# Mutating a nanobody against a bacterial cupin domain protein

The starting design was a 116-residue nanobody lying across strands of a bacterial cupin domain protein. All structures and changes in binding described here came from computation, not experiment.

Target: MSKHKTMTDRQQIAADWAARGFSCELWTDPPGQRWEGFTHATDEVVIVLEGEMEFEVEGQVHHPQPGEELFIPAGASHSARNIGGQTARWLYGYGAGHEE

Starting nanobody: QVQLQESGGGLVQAGGSLRLSCVASGRTEGLRAMVWFRQAPGKERKFVAAIHRRRTSYAESVKGRFTISRDNAKNTVHLQMNSLKPEDTAVYYCHSNLPDSWDEYWGKGTQVTVSS

The predicted pose of the binder on its target:
């Protein structure tokens, strides 16, 4: 997938999420990078733009396709893992009331 | 444009400790996670530890022995490496990126050698 098309998809997703009250930020994870066992007080949405990601939410494992939205409820324990052999890029958005 | 510079590597005996530092300079506002990777000769580069805000993540092989921390005032991330083993011998690289671009930033690396 070209860098140009993926950047355009990001802009469209950000606008869609903003209309729904979600922020939109990019994660860039080189092969092997992972984040384990996090929680937060607001709902979260994620979309993979490129690469192969595994998300675990409350013990359930998900492998969303590029462009497929995954919803992570407020308070849910979750992990994000780059399981592919190339850099993964994915978007995440937090709903209103998110505190860092 | 962001530059990352690692320091603190060296030769240490097994069981010893080292503290690595990575200093970010340039247009550093908004840098995402600061991440350590390592690469042993002839091997692929492997994830070691990451920090973003108050969140940390560790490779299983280093949990309990390595601690990542960040000093935002100095744009510096540290990796405290305790109970070092010969298997920890590698070039250690610092990595980060900005949320507004596809670019990845890597340091030039610092050599850590653990002798038995």
């Amino acid at each position: 997938m070209s860098k140009h098309k993926t950047m355009t998809d990001r802009q469209q997703i950000a606008a869609d999420w903003a209309a729904r009250g979600f922020s939109c930020e990019l994660w860039t994870d080189p092969p092997g990078q992972r984040w384990e066992g996090f929680t937060h007080a607001t709902d979260e949405v994620v979309i993979v733009l490129e690469g192969e990601m595994e998300f675990e939410v409350e013990g359930q494992v998900h492998h969303p396709q590029p462009g497929e939205e995954l919803f992570i409820p407020a308070g849910a324990s979750h992990s994000a893992r780059n399981i592919g052999g190339q850099t993964a890029r994915w978007l995440y958005g937090y709903g209103a009331g998110h505190e860092e | 444009q962001v530059q990352l510079q690692e320091s603190g590597g060296g030769l240490v005996q097994a069981g010893g400790s080292l503290r690595l530092s990575c200093v970010a300079s340039g247009r550093t506002e908004g840098l995402r996670a600061m991440v350590w990777f390592r690469q042993a000769p002839g091997k692929e580069r492997k994830f070691v530890a990451a920090i973003h805000r108050r969140r940390t993540s560790y490779a299983e092989s280093v949990k309990g022995r390595f601690t990542i921390s960040r000093d935002n005032a100095k744009n510096t991330v540290h990796l405290q490496m305790n109970s070092l083993k010969p298997e920890d011998t590698a070039v250690y690289y610092c990595h980060s990126n900005l949320p507004d671009s596809w670019d990845e930033y890597w340091g030039k690396g610092t050599q850590v050698t653990v002798s038995s």

Numbering runs sequentially along each chain. The nanobody's CDR1 and CDR2 covered target W27 and W35, its framework rested on target P30 and G32 to R34, and CDR3 reached target T28, R89 and a helix near the N terminus. Each trial mutated the incumbent, the best nanobody so far.

## Trial 1: W to E at position 102

W102 in CDR3 lay against target K3, T6, M7, L26, L49, E50 and R89, and hydrogen bonded to R89 through its backbone. With glutamate introduced, the predicted complex was weaker. E102 touched only M7 and R89, so lost packing was the likely cost.

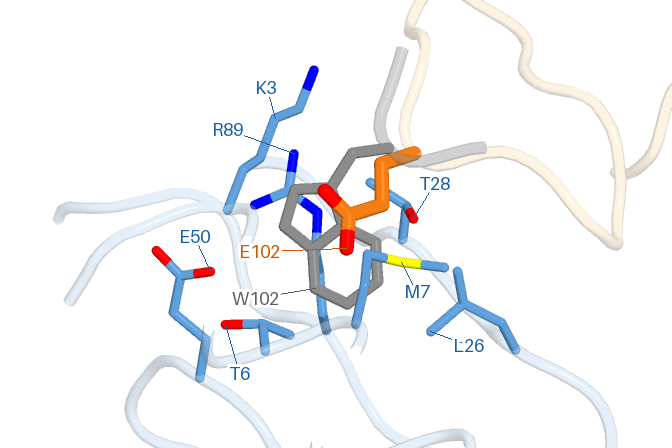
W to E at position 102, with the old side chain gray, the new one orange, and target residues including M7, L26 and R89 blue. Only one of the repeated predictions is pictured each time, with dashes for its possible hydrogen bonds; the text goes by what most predictions agree on, which may be fewer bonds.

## Trial 2: A to L at position 33, H to Y at position 52

A33 in CDR1 and H52 in CDR2 both rested on target W27 and W35. Relative to the incumbent, the variant probably bound far worse. It could not be placed reliably on the target. Larger side chains may have crowded the tryptophans, though neither mutation was tested alone.

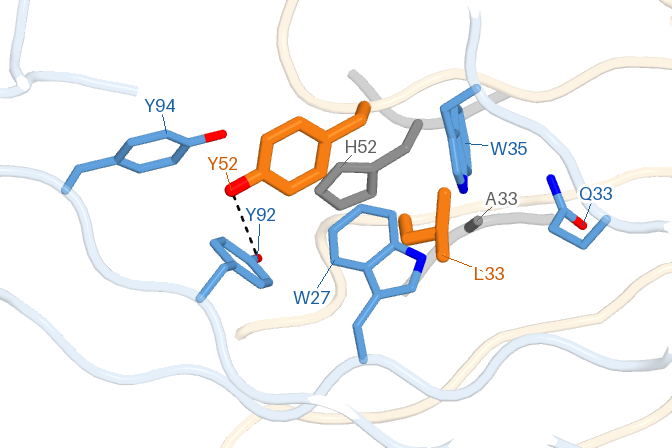
A to L at position 33 and H to Y at position 52, with target W27 and W35.

## Trial 3: R to Y at position 55, D to N at position 100, W to E at position 102

R55 in CDR2 touched target F38, D100 in CDR3 grazed target R10, and W102 held its broad patch around target L26 and R89. The variant showed a predicted gain in affinity and became the incumbent.

Y55 kept F38 and hydrogen bonded to the target's T39 backbone. N100 packed on target E25 and hydrogen bonded to R10 and the L26 backbone, while E102 touched only R89. A neutral amide may suit the neighborhood of acidic E25 better than aspartate. Since E102 alone had hurt, the gain probably came from one or both of its companions.

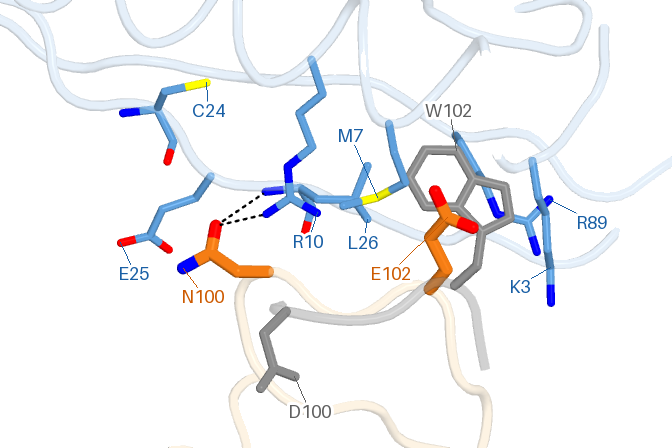
D to N at position 100 and W to E at position 102, with target R10, E25, L26 and R89.

## Trial 4: A to S at position 33, H to Y at position 95, E to P at position 102

A33 touched target W27 and W35, while in CDR3, H95 touched target P30 and E102 target R89. The variant roughly tied on predicted affinity and was not kept. S33 lost W27, Y95 retained P30, and P102 added target L26 and a backbone hydrogen bond to R89. Small effects may have cancelled.

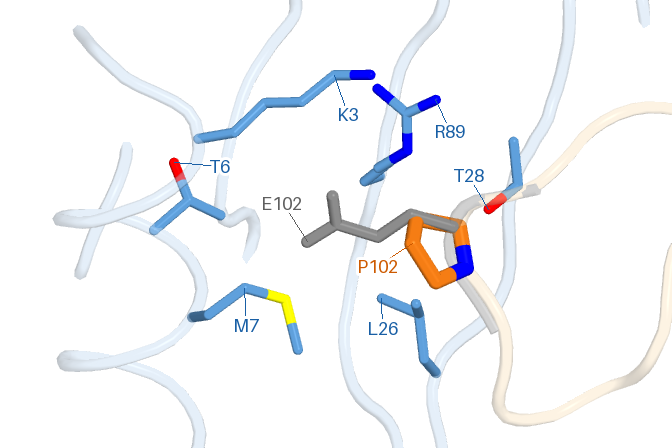
E to P at position 102, with target L26 and R89.

## Trial 5: V to L at position 35, Y to V at position 58, S to M at position 101

V35 in CDR1 packed against target Q33, Y58 in CDR2 brushed target R34, and the backbone of S101 in CDR3 hydrogen bonded to target T28. Binding probably deteriorated sharply. No dependable model of the complex emerged, leaving the responsible mutation unclear.

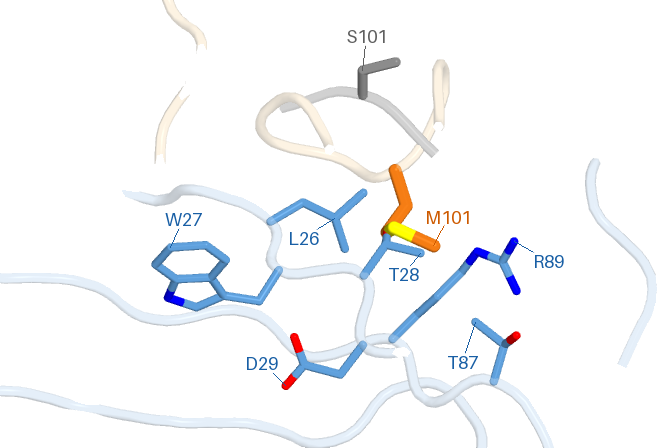
S to M at position 101, overlaid on the earlier design's pose, with target L26, T28 and R89.

## Trial 6: S to Y at position 57, E to Y at position 102

S57 in CDR2 hydrogen bonded to the target backbone at R34 and E36, and E102 leaned on target R89. Swapping in the tyrosines was predicted to leave a much weaker binder.

Y102 gained target M7 and L26. Y57 traded its hydrogen bonds for packing on target W35 and F38, and the nanobody's F47, H52 and Y55 lost contacts. Its ring may have displaced CDR2.

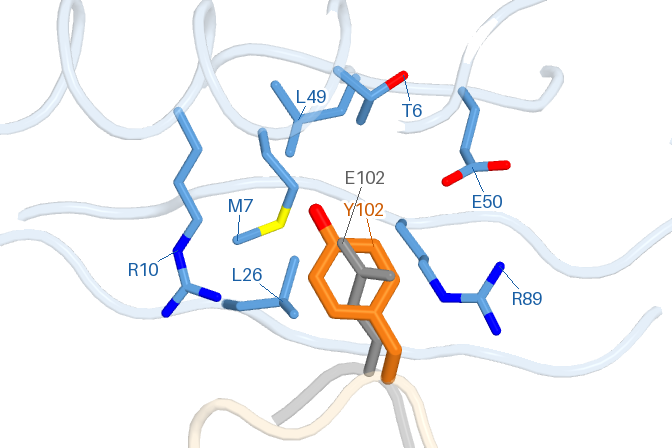
E to Y at position 102, with target M7, L26 and R89.

## Trial 7: R to I at position 32

R32 in CDR1 formed a salt bridge with target E25, packed on W27 and hydrogen bonded to Y92. With isoleucine there, the modelled complex was tighter, and this variant became the incumbent.

I32 itself only skimmed W27. However, the nanobody's P99 now packed on W27, and N100 paired backbone to backbone with target L26, although some other contacts disappeared. Removing the long arginine may have let CDR3 settle against the strand.

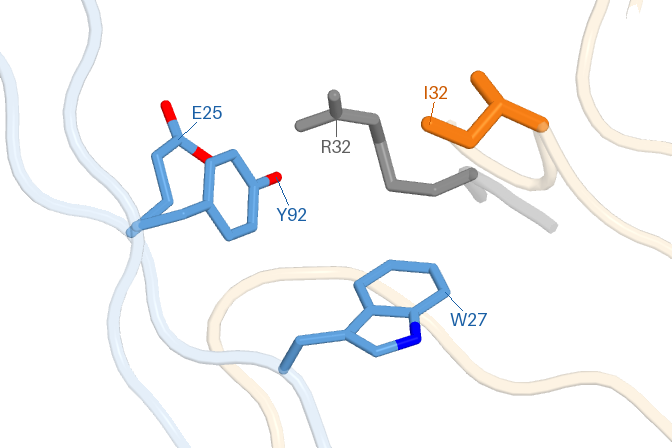
R to I at position 32, with target E25, W27 and Y92.

## Trial 8: I to R at position 32, H to F at position 52, E to W at position 102

I32 skimmed target W27, H52 touched target W35 and F38, and E102 now formed a salt bridge with target R89. The variant probably bound far worse than the incumbent.

R32 and W102 recovered most of their original contacts, and F52 touched W27 and W35. Undoing the favorable isoleucine probably contributed, but the contacts did not explain so large a drop.

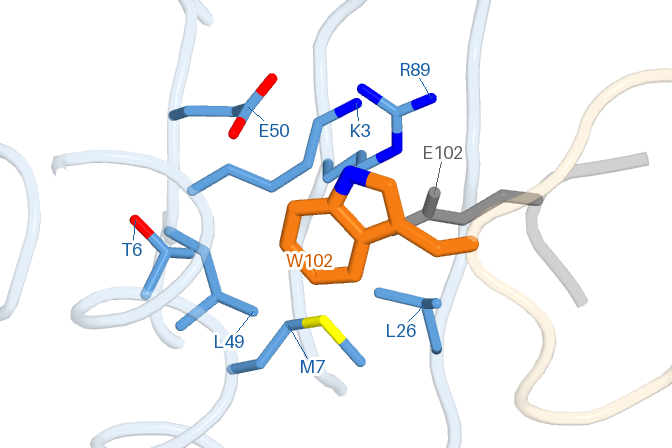
E to W at position 102, with target K3, M7, L26 and R89.

## Trial 9: N to M at position 100, S to Q at position 101

N100 hydrogen bonded to target R10 and the L26 backbone, while S101 lay lightly against target L26 and T28. The prediction was a large loss in affinity. M100 merely grazed R10, and Q101 made no lasting contact. Methionine cannot reproduce an amide's hydrogen bonds, the likeliest explanation for this pair.

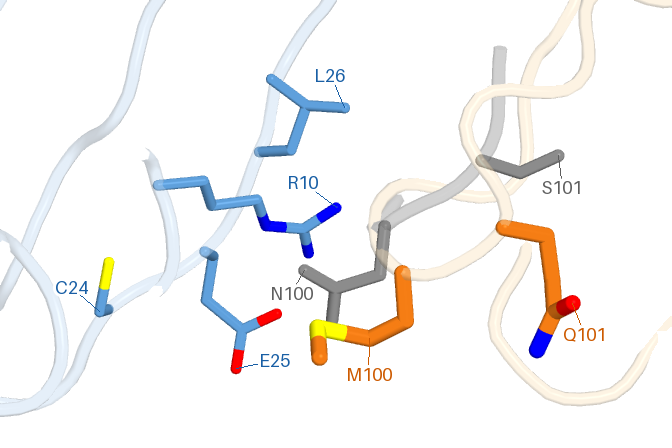
N to M at position 100 and S to Q at position 101, with target R10, E25 and L26.

## Trial 10: T to A at position 56, N to K at position 97, E to L at position 102

T56 in CDR2 brushed target E36, N97 in CDR3 hydrogen bonded to the target's T28 backbone, and E102 paired with target R89. The variant lost heavily on predicted affinity, and its placement was uncertain. A long, charged lysine may not have fitted where asparagine met the strand, but that mutation was not isolated.

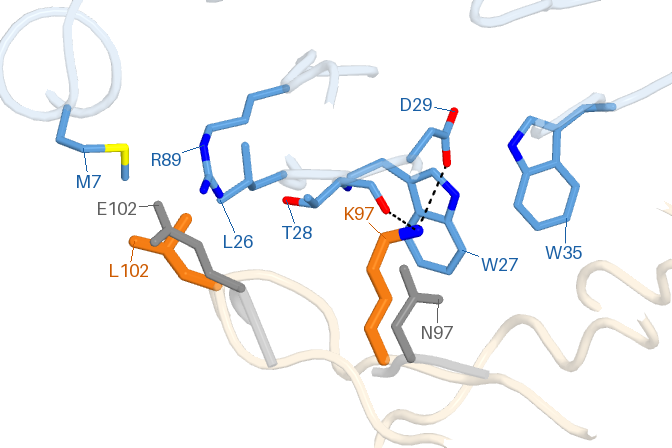
N to K at position 97 and E to L at position 102, with target T28 and R89.

## Trial 11: V to L at position 35

V35 sat against target Q33. With leucine as the only mutation, binding probably deteriorated severely, and no trustworthy pose was found. The site seemed to need valine's compact, branched shape, and this mutation could have sufficed to explain trial 5.

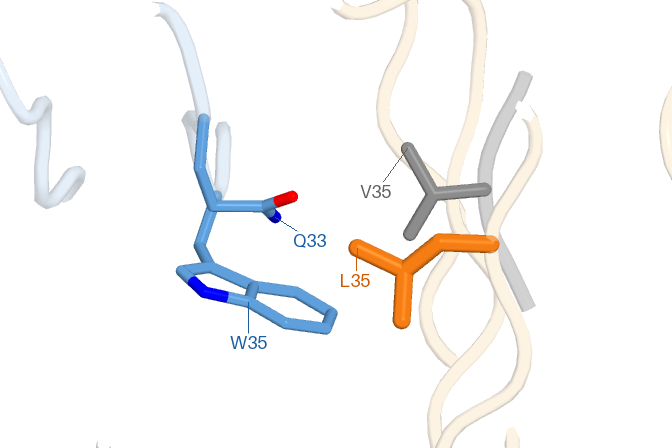
V to L at position 35, with target Q33 and W35.

## Trial 12: R to K at position 54, T to V at position 56

In CDR2, R54 just reached target T39, and T56 target E36. The swaps were predicted to leave about as good a binder, and the incumbent stayed. K54 had no persistent contact and V56 still brushed E36, as might be expected of conservative mutations at the rim.

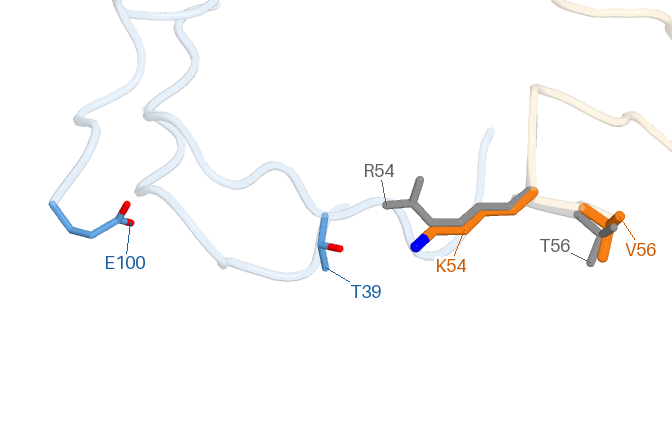
R to K at position 54 and T to V at position 56, with target T39 and E100.

## Trial 13: S to N at position 101, E to Y at position 102

S101 skimmed target L26 and T28, and E102 held its salt bridge to target R89. The mutations left the modelled complex about as tight and were not kept. N101 stayed peripheral, while Y102 packed on L26 and R89, perhaps offsetting the lost salt bridge. That pointed toward Y57 as the problem in trial 6.

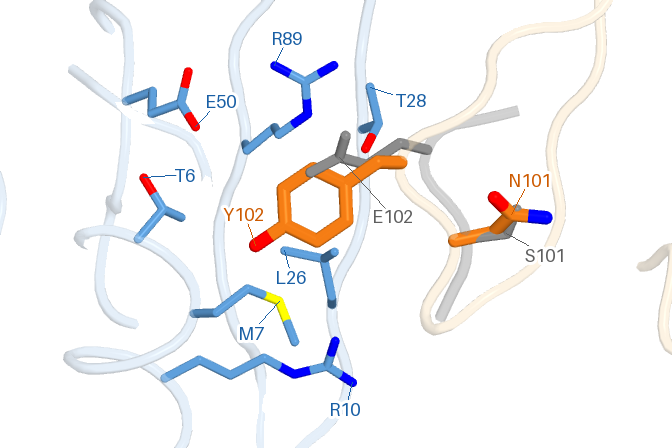
S to N at position 101 and E to Y at position 102, with target L26, T28 and R89.

## Trial 14: S to W at position 57

S57 packed on target E36 and hydrogen bonded to its backbone. The tryptophan variant probably bound far worse. W57 kept that bond and added target W35 and F38, but the nanobody's F47 lost target G32 and Y55 lost target G37. As with tyrosine, bulk here apparently disturbed neighboring contacts.

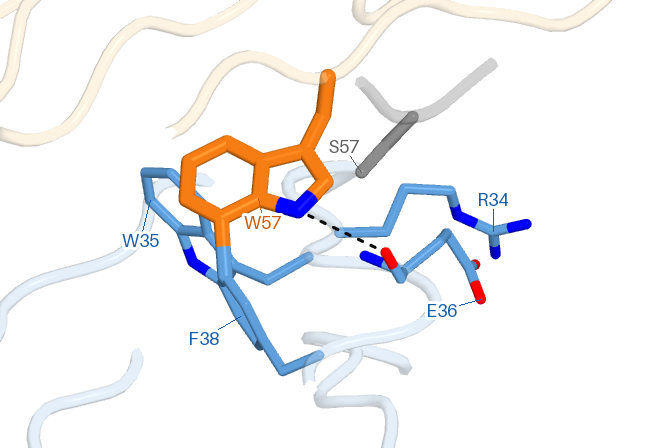
S to W at position 57, with target W35, E36 and F38.

## Trial 15: S to T at position 57, P to R at position 99

S57 held the target's E36 backbone, and P99 in CDR3 rested on target W27. The pair brought a predicted gain in affinity, making this the incumbent.

T57 preserved the hydrogen bond and added packing on target R34 and W35. R99 formed salt bridges with target E25 and E100, giving E25 a positive partner again. Either the extra methyl group or the charge pairing could have been responsible.

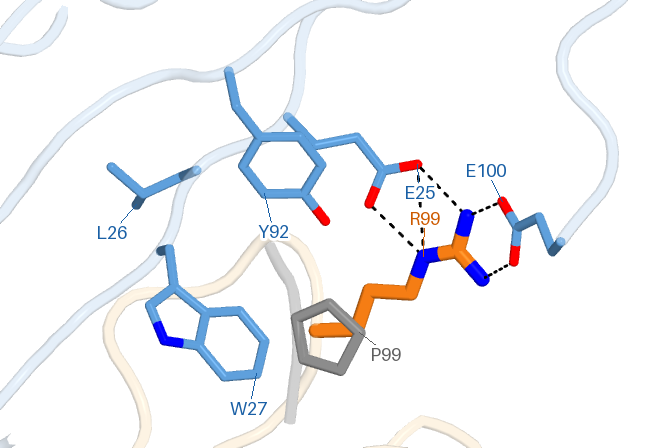
P to R at position 99, with target E25, W27 and E100.

## Trial 16: V to L at position 35, Y to M at position 55, N to M at position 100

V35 touched target Q33, Y55 engaged target G37, F38 and T39, and N100 bonded to target R10 and L26. The variant fell far behind on predicted affinity and had no reliable pose. L35 had done the same alone, so little could be inferred about the methionines.

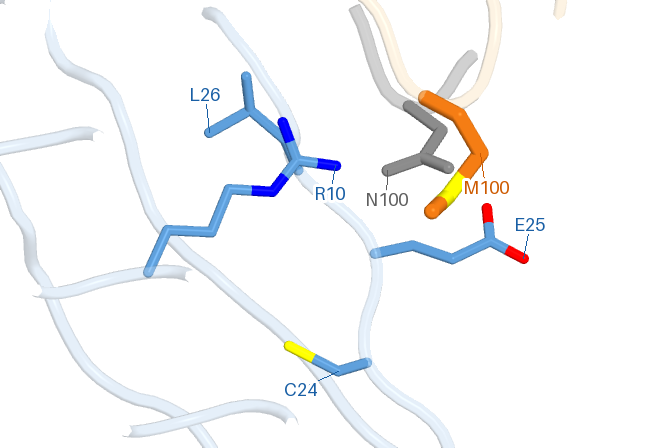
N to M at position 100, overlaid on the earlier design's pose, with target R10, E25 and L26.

## The resulting design

The best design came from trial 15 and carried I32, Y55, T57, R99, N100 and E102. Its interface was modelled with confidence, and it was predicted to bind far better than the start.

Final nanobody: QVQLQESGGGLVQAGGSLRLSCVASGRTEGLIAMVWFRQAPGKERKFVAAIHRRYTTYAESVKGRFTISRDNAKNTVHLQMNSLKPEDTAVYYCHSNLRNSEDEYWGKGTQVTVSS

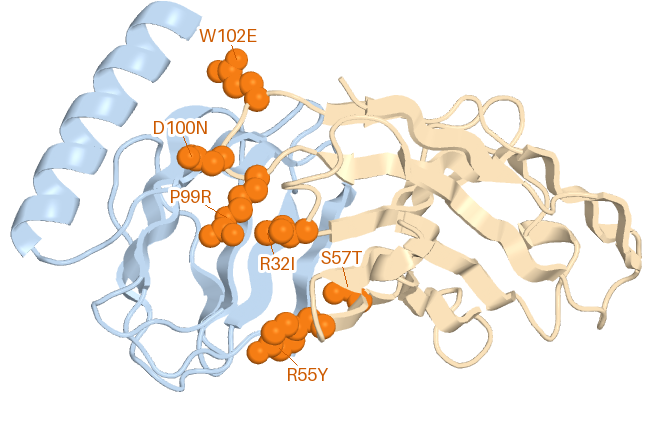
The whole final complex, with the target pale blue, the nanobody pale orange, and side chains differing from the start as orange spheres.

## What this target wants

The predictions favored a close fit over target W27, Q33 and W35, made by nanobody I32, A33, V35 and H52, with framework aromatics covering target P30 and G32 to R34. They also favored hydrogen bonds to the target backbone: N100 to L26, N97 to T28, a small hydroxyl residue at 57 to E36, and Y55 to T39. R99 complemented target E25 and E100, and E102 paired with target K3 and R89, although position 102 appeared to accept other side chains. The support for Y55, T57, R99 and N100 came only from combined mutations.

The clearest things to avoid were leucine at 35 and large aromatics at 57, and isoleucine was preferred over arginine at 32. More tentatively, the predictions disfavored enlarging positions 33 and 52 together or replacing the asparagines at 97 and 100.